# Editing a minibinder against a bacterial KTSC domain-containing protein

The target is a KTSC domain-containing protein from bacteria.

Target sequence: MRFEDVYFSKEDRYSIGLETDSGRYYISIPVSNGLVDYEEYYAIDTEQYKLFLGNKSAAIPFVEACRRHEHDDLLIQKPGTNRGTPV

Starting binder: RSARERRMAELLPEIARLAREELLPHPKFHFREAGPEVFRKMLERPGELTRRDLETLRMIANAIEDSGIGEMADMAEEFLDEAQEELDEQ

Backbone model:
């Protein structure tokens, strides 16, 4: 897998990009489990990708839902036993 | 050298290569304070790993898998399984 960001929001702590091996678009958020900081990647469709890139504020409800674990079915990588929490 | 020790010795160079080529350059994966030390201990002094070290390394391997570097995570988990069995036989 190769995740390549197209957009990064410092203020709202998320990224939008493309997983280049599969061609899947994503939103990612930073997480930490106390030993490592890494990212959780959520698959989004083409319409979401275009919307979020064109309107920064439109992504916020989706990102906040990801932080509440409301989009776990969209995770590109299923979480392990020591899942990080949003930072 | 037992079959277990041979397999562990085969896995370590590949884990080290993937760490250098995939993990450390990963823009969004960062070890916290104690993480690099335990990971380096696994690569350089595997015979000194304690049960607590294995627990810590499993947490790191889970995060590696969650970051999308699944090949490295799989090899690390296999190494840790063998290392755990070696400790259990002592």
């Amino acid at each position: 897998m190769r995740f390549e960001d197209v957009y990064f929001s410092k203020e709202d702590r998320y990224s939008i990009g493309l997983e280049t091996d599969s061609g899947r678009y994503y939103i990612s958020i930073p997480v930490s489990n106390g030993l490592v900081d890494y990212e959780e990647y959520y698959a989004i469709d083409t319409e979401q990708y275009k919307l979020f890139l064109g309107n920064k504020s439109a992504a916020i409800p989706f990102v906040e839902a990801c932080r509440r674990h409301e989009h776990d079915d969209l995770l590109i990588q299923k979480p392990g036993t020591n899942r990080g929490t949003p930072v | 050298r037992s079959a277990r020790e041979r397999r562990m010795a085969e896995l370590l160079p590949e884990i080290a290569r993937l760490a250098r080529e995939e993990l450390l350059p990963h823009p969004k994966f960062h070890f916290r304070e104690a993480g690099p030390e335990v990971f380096r201990k696994m690569l350089e002094r595997p015979g000194e790993l304690t049960r607590r070290d294995l627990e810590t390394l499993r947490m790191i391997a889970n995060a590696i898998e969650d970051s999308g570097i699944g090949e490295m995570a799989d090899m690390a988990e296999e190494f840790l399984d063998e290392a755990q069995e070696e400790l259990d036989e002592q």

Every structure and binding outcome here is computed rather than measured.

## Step 1: F29->N

Q: The starting binder has no reliable pose, so the contacts of its loop residue F29 are unknown. Is it true that F29->N would impair recognition of the target?

A: True, predicted recognition is impaired, and the start remains the current lead. The pose is still uncertain, so no contact explains the loss.

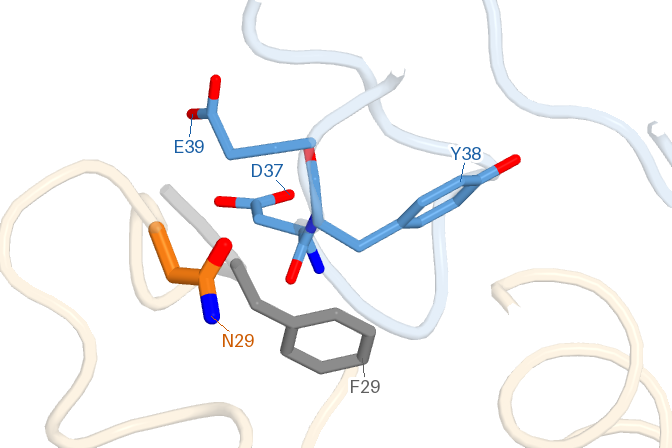
F29->N near target D37, Y38 and E39, with the old binder laid onto the new pose, the old side chain gray, the new one orange and target residues blue. Here and below, any dashes link polar atoms that lie close in one sampled model; the text follows the consensus of the predictions, so the two can differ.

## Step 2: N62->H + A63->L

Q: Binder N62 and A63 sit in helix 3, with no established contacts. Where does N62->H + A63->L stand relative to the current lead?

A: Behind it in predicted binding, so both edits are dropped. No dependable pose emerges, and neither edit can be blamed alone.

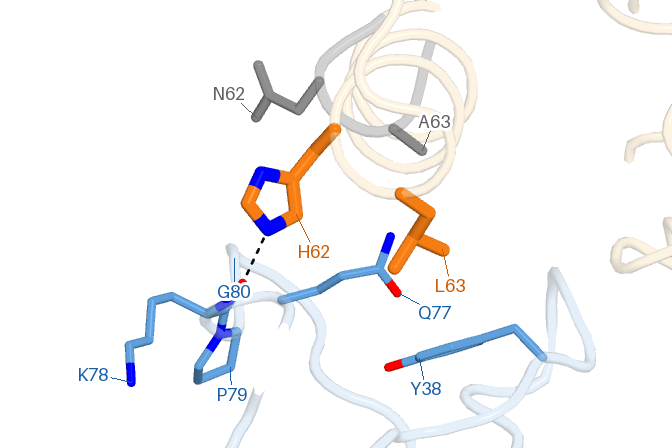
N62->H + A63->L near target Y38 and Q77 to G80, with the old binder laid onto the new pose.

## Step 3: A63->I

Q: The partners of binder A63 are still unknown. Tighter or looser binding after A63->I alone?

A: Looser, the prediction says, and alanine stays. A larger, branched side chain may fit poorly here, though the pose is too uncertain to show it.

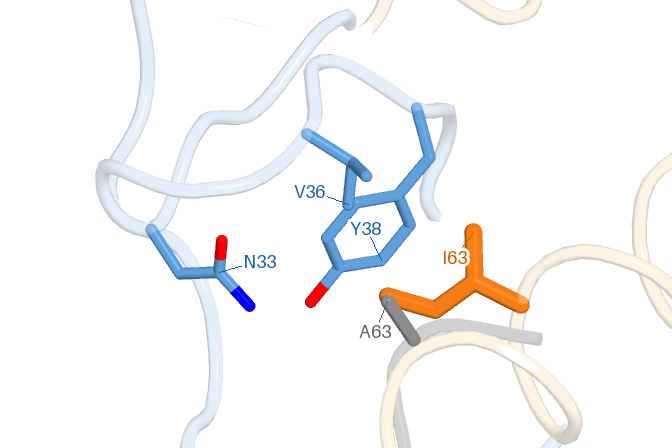
A63->I beside target N33, V36 and Y38.

## Step 4: N62->E + A63->T

Q: At the same two helix positions, does N62->E + A63->T bring about stronger binding?

A: No, predicted binding roughly matches the current lead, which is retained. The binder still has no settled placement. Threonine appears tolerable at 63, at least alongside E62.

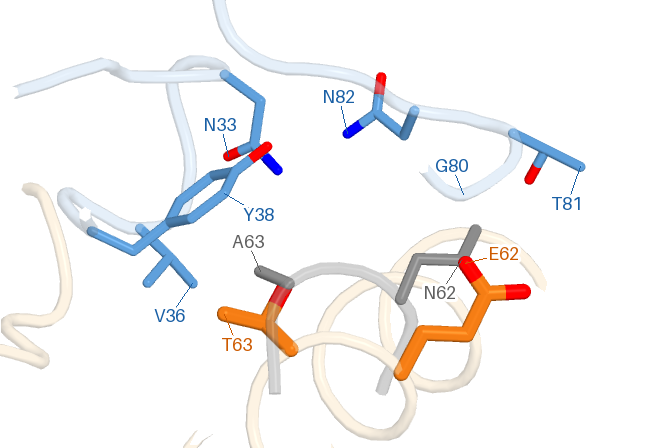
N62->E + A63->T among target N33, V36, Y38 and G80 to N82.

## Step 5: R32->K + E65->R

Q: Neither binder R32, in the loop, nor E65, in helix 3, has known contacts. R32->K + E65->R would impair recognition. True?

A: Not true; predicted recognition improves, and both edits are carried forward. A credible pose now appears. Binder K32 lies against target G34, L35, V36 and D37, with a backbone-to-backbone hydrogen bond to L35 and a salt bridge to D37. The backbone of binder R65 hydrogen-bonds to target Q77. Lysine may suit the spacing to D37, and trading an acid for a base may suit this acidic target, but the two effects cannot be separated.

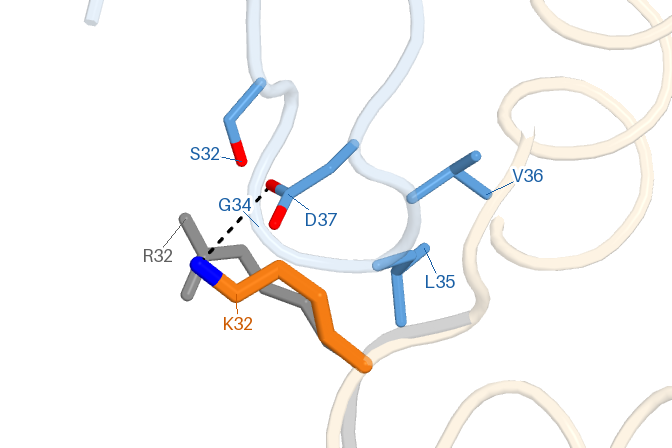
R32->K against target S32 and G34 to D37.

## Step 6: D66->N

Q: Binder D66, in helix 3, rests on target Y38, close to the negative charge of target E40. Where does D66->N stand against the current lead?

A: Ahead in predicted binding, and it takes over. N66 keeps the contact with target Y38. Asparagine has nearly the shape of aspartate but no charge, so the gain likely comes from relieving repulsion with target E40.

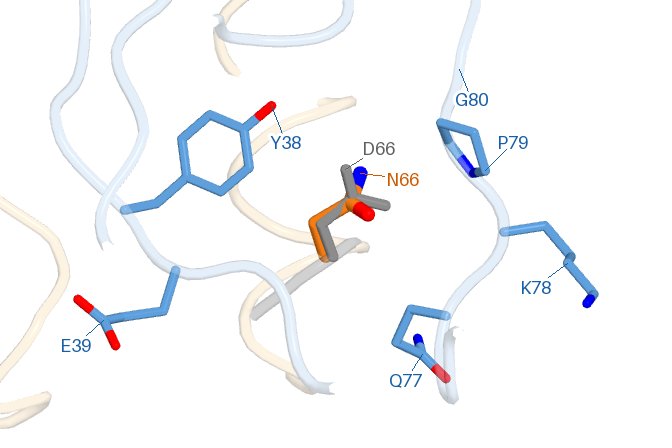
D66->N near target Y38, E39 and Q77 to G80.

## Step 7: R65->A

Q: Binder R65 hydrogen-bonds through its backbone to target Q77. Tighter or looser after R65->A?

A: Much looser, as modelled, so arginine stays. The variant can no longer be placed with confidence. Alanine could make the same backbone bond, so that contact does not explain the drop; arginine's length or positive charge may be what matters.

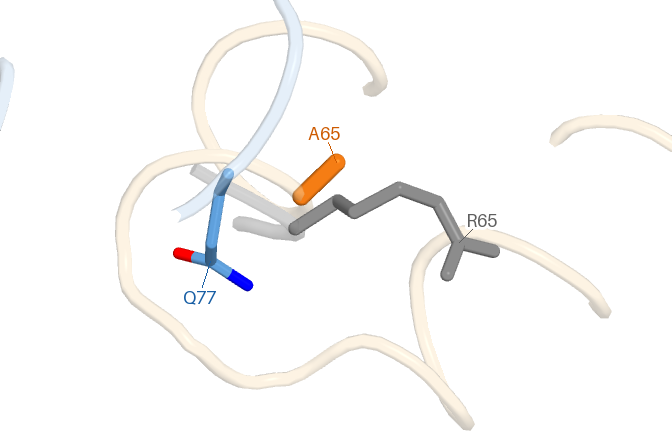
R65->A beside target Q77.

## Step 8: M59->W + G68->I

Q: Binder M59, in helix 3, nestles against target N33, L35 and N82, and its backbone hydrogen-bonds to N33. Binder G68, in a loop, grazes target M1, F3 and Q77. Does M59->W + G68->I strengthen binding?

A: No, predicted binding weakens sharply, and both edits are discarded. The pose becomes unreliable. Rigid tryptophan may not fit where flexible methionine does, or the loop may need glycine's backbone freedom.

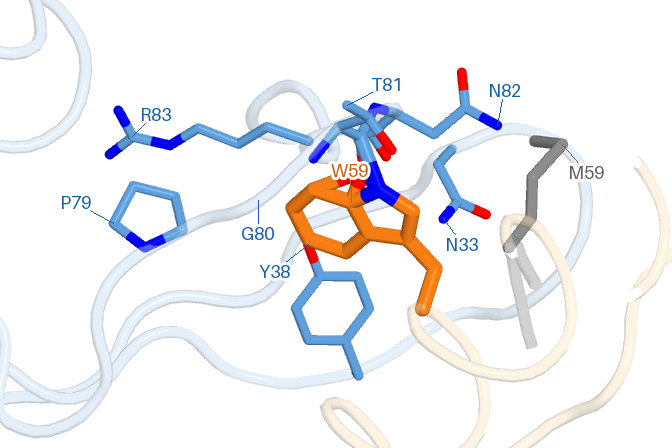
M59->W among target N33, Y38 and P79 to R83.

## Step 9: K28->R + N66->D

Q: Binder loop residue K28 forms salt bridges with target D5 and E39 and a hydrogen bond with S15, while binder N66 touches target Y38. K28->R + N66->D would impair recognition. True?

A: True, predicted recognition is severely impaired, and the current lead holds. There is no trustworthy pose to inspect. Aspartate presumably restores the repulsion with target E40, and arginine may also disturb the polar network around position 28.

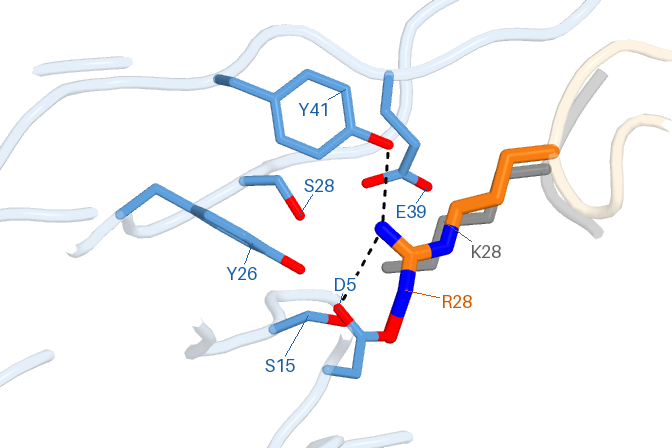
K28->R among target D5, S15, Y26, S28, E39 and Y41.

## Step 10: A63->W

Q: Binder A63 now sits against target V36 and Y38. Where does A63->W stand relative to the current lead?

A: Far behind in predicted binding, so it is dropped. The binder loses its defined placement. Together with the isoleucine result, this suggests that position 63 has room only for a small side chain.

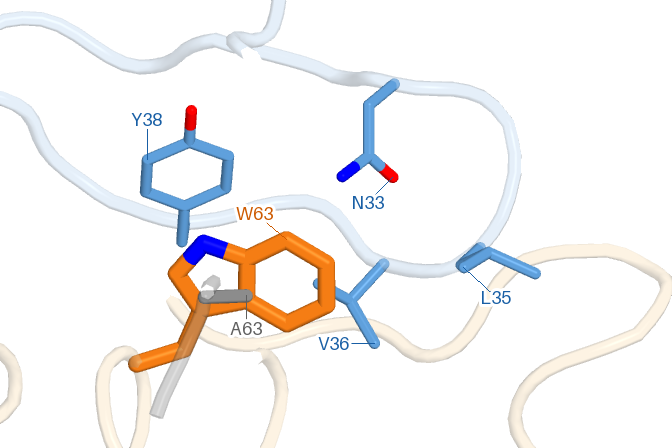
A63->W beside target N33, L35, V36 and Y38.

## Step 11: S67->R

Q: Binder S67, at the end of helix 3, only brushes target F3 and Y38. Tighter or looser after S67->R?

A: Far looser by prediction, and serine stays. With no convincing pose, the cause is unclear. A small residue making light contact may still lack room for something as long as arginine.

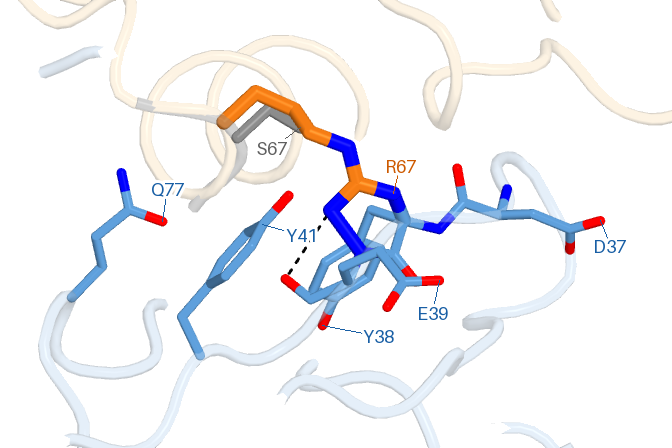
S67->R near target D37, Y38, E39, Y41 and Q77.

## Step 12: H26->D

Q: Binder loop residue H26 makes glancing contact with target Y41. Does H26->D bring about stronger binding?

A: No, computed binding weakens greatly, and histidine is kept. The pose turns uncertain. So faint a contact hardly explains the loss, but a new negative charge may be unwelcome near the target acids that binder K28 engages.

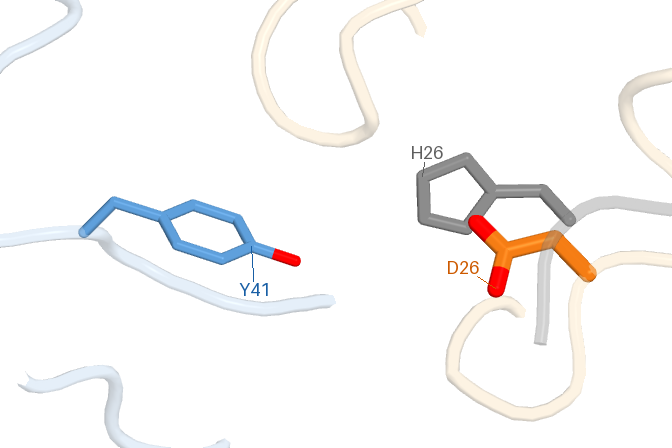
H26->D beside target Y41.

## Step 13: G70->V

Q: Binder G70, in helix 4, has no consistent contact with the target. G70->V would impair recognition. True?

A: Not true; predicted recognition improves, and V70 joins the current lead. Valine just reaches target Q77, while binder R65 loses its backbone hydrogen bond to that residue. These contacts do not account for the gain. Replacing a flexible glycine may steady the helix.

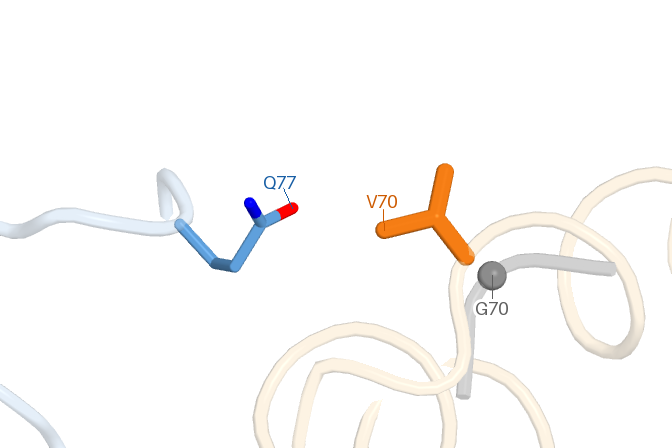
G70->V beside target Q77.

## Step 14: T56->D

Q: Binder T56, in helix 3, leans on target L35. Where does T56->D stand against the current lead?

A: Ahead in modelled binding, so the edit is kept. D56 still touches target L35. Elsewhere, binder I60 now meets L35 too, and binder K32 gains a hydrogen bond to target S32. Aspartate is no natural partner for leucine, so the benefit is probably indirect, perhaps a small shift in how the binder sits.

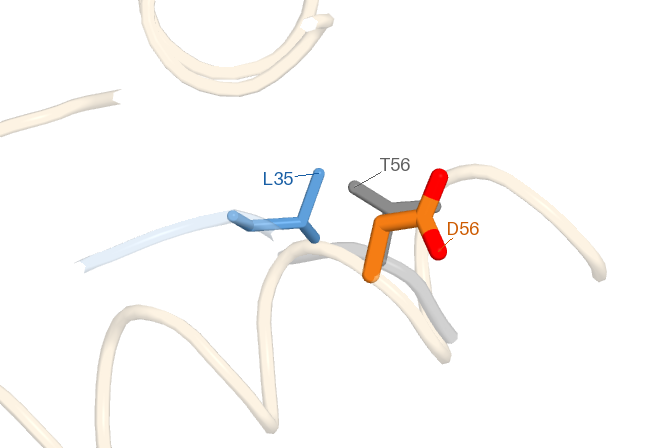
T56->D beside target L35.

## Step 15: H30->I + N66->S

Q: Binder loop residue H30 pairs backbone to backbone with target D37, and binder N66 rests on target Y38. Tighter or looser after H30->I + N66->S?

A: Tighter, by prediction, and both edits are carried forward. I30 preserves the backbone hydrogen bond. S66 stays against target Y38 and adds a hydrogen bond to the backbone of target E39. That bond from serine's short hydroxyl side chain is a plausible contributor, but neither edit is tested alone.

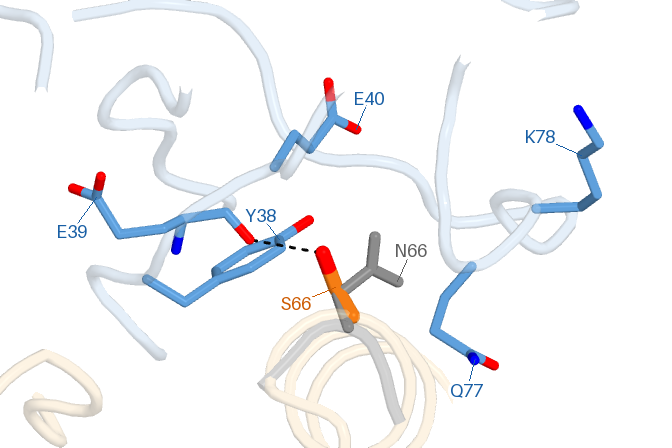
N66->S near target Y38, E39, E40, Q77 and K78.

## Step 16: I30->Y

Q: Binder I30 holds target D37 through a hydrogen bond between their backbones. Does I30->Y strengthen binding?

A: No, predicted binding about matches the current lead, which keeps I30. Tyrosine retains the bond and also lies against target D37, to no clear benefit. This position seems to work mainly through its backbone.

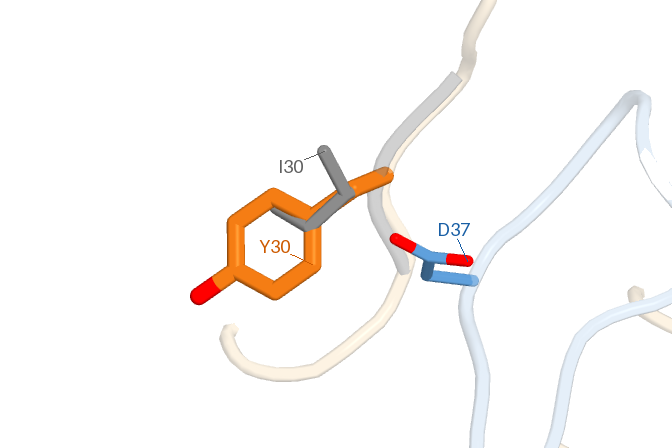
I30->Y beside target D37.

## Step 17: N62->Q

Q: Binder N62 touches target G80 and hydrogen-bonds to its backbone. N62->Q would impair recognition. True?

A: Not true; predicted recognition stays about steady, and N62 remains. Glutamine makes the same hydrogen bond while resting against target P79 and N82. Both amides can apparently do the job, despite their different lengths.

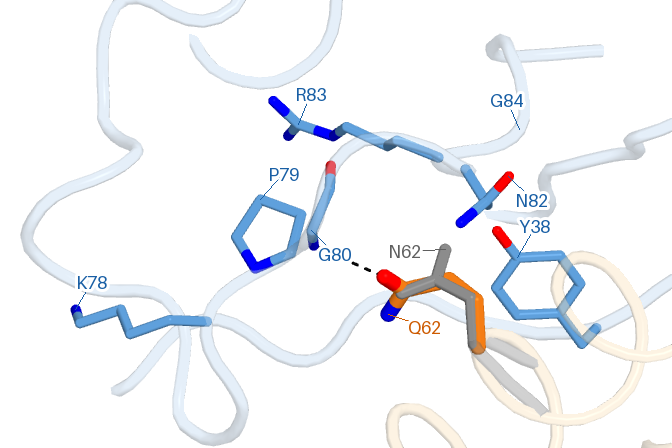
N62->Q among target residues including Y38, P79, G80 and N82.

## Step 18: K28->R + S66->I

Q: Binder K28 forms salt bridges with target D5 and E39 and hydrogen-bonds to S15. Binder S66 touches target Y38 and bonds to the E39 backbone. Where does K28->R + S66->I stand relative to the current lead?

A: Far behind in predicted binding, and neither edit is kept. R28 retains the bonds to target D5 and S15 and touches F8 and E39, but the E39 salt bridge is gone. I66 presses against target Y38, E40 and P79 without serine's hydrogen bond, and binder R65 loses its packing against target Q77. The added packing apparently cannot replace the lost polar bonds, though either edit could be responsible.

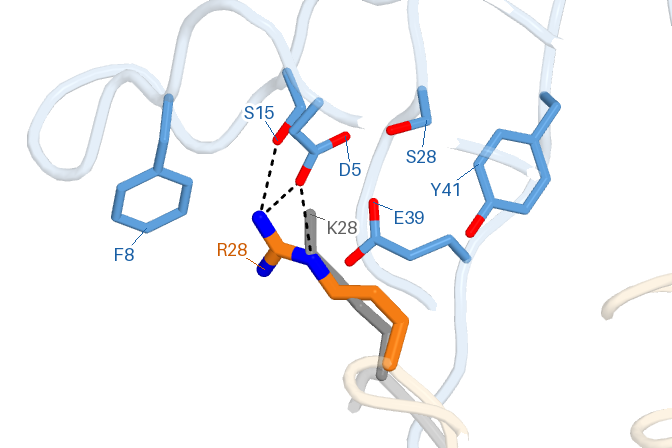
K28->R among target D5, F8, S15, S28, E39 and Y41.

## The resulting design

The best design comes from step 15 and carries R32->K + E65->R + G70->V + T56->D + H30->I + D66->S. Its predicted binding is far better than the start's, and its interface is modelled with confidence.

Final binder: RSARERRMAELLPEIARLAREELLPHPKFIFKEAGPEVFRKMLERPGELTRRDLEDLRMIANAIRSSGIVEMADMAEEFLDEAQEELDEQ

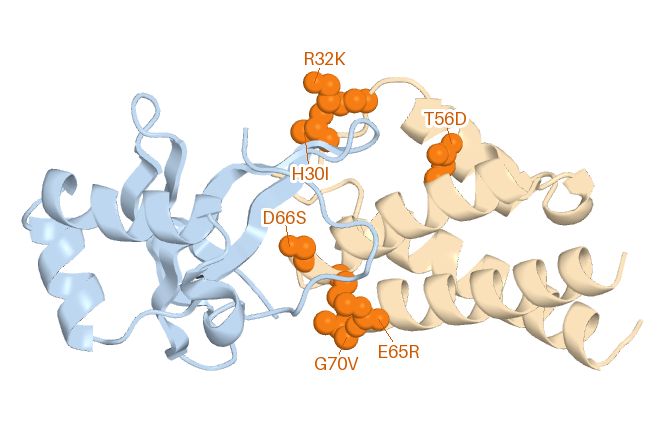
The whole final complex, with the target pale blue, the binder pale orange and side chains that differ from the start as orange spheres.

## What this target wants from a binder

The predictions favor a binder that grips the target's stretch from N33 to E39 with a loop and a helix. In the binder's loop, they favor lysines that meet acids: K28 for target D5 and E39, and K32 for target D37. Binder positions 30 and 32 pair their backbones with target D37 and L35, and either isoleucine or tyrosine serves at 30. Binder F29 and F31 supply aromatic surfaces against target V36.

In binder helix 3, D56, M59 and I60 gather around target L35. The favored pattern continues with an amide at 62 for the backbone of target G80, a small residue at 63 against target V36 and Y38, and arginine at 65 beside target Q77. Position 66 does best with a small, neutral, polar side chain on target Y38. In helix 4, valine is favored over glycine at 70.

The predictions disfavor bulk at binder position 63, acids at 26 or 66, asparagine at 29, alanine at 65 and arginine at 67. Arginine at 28, tryptophan at 59 and isoleucine at 66 or 68 also deserve caution, although each appears only alongside another edit.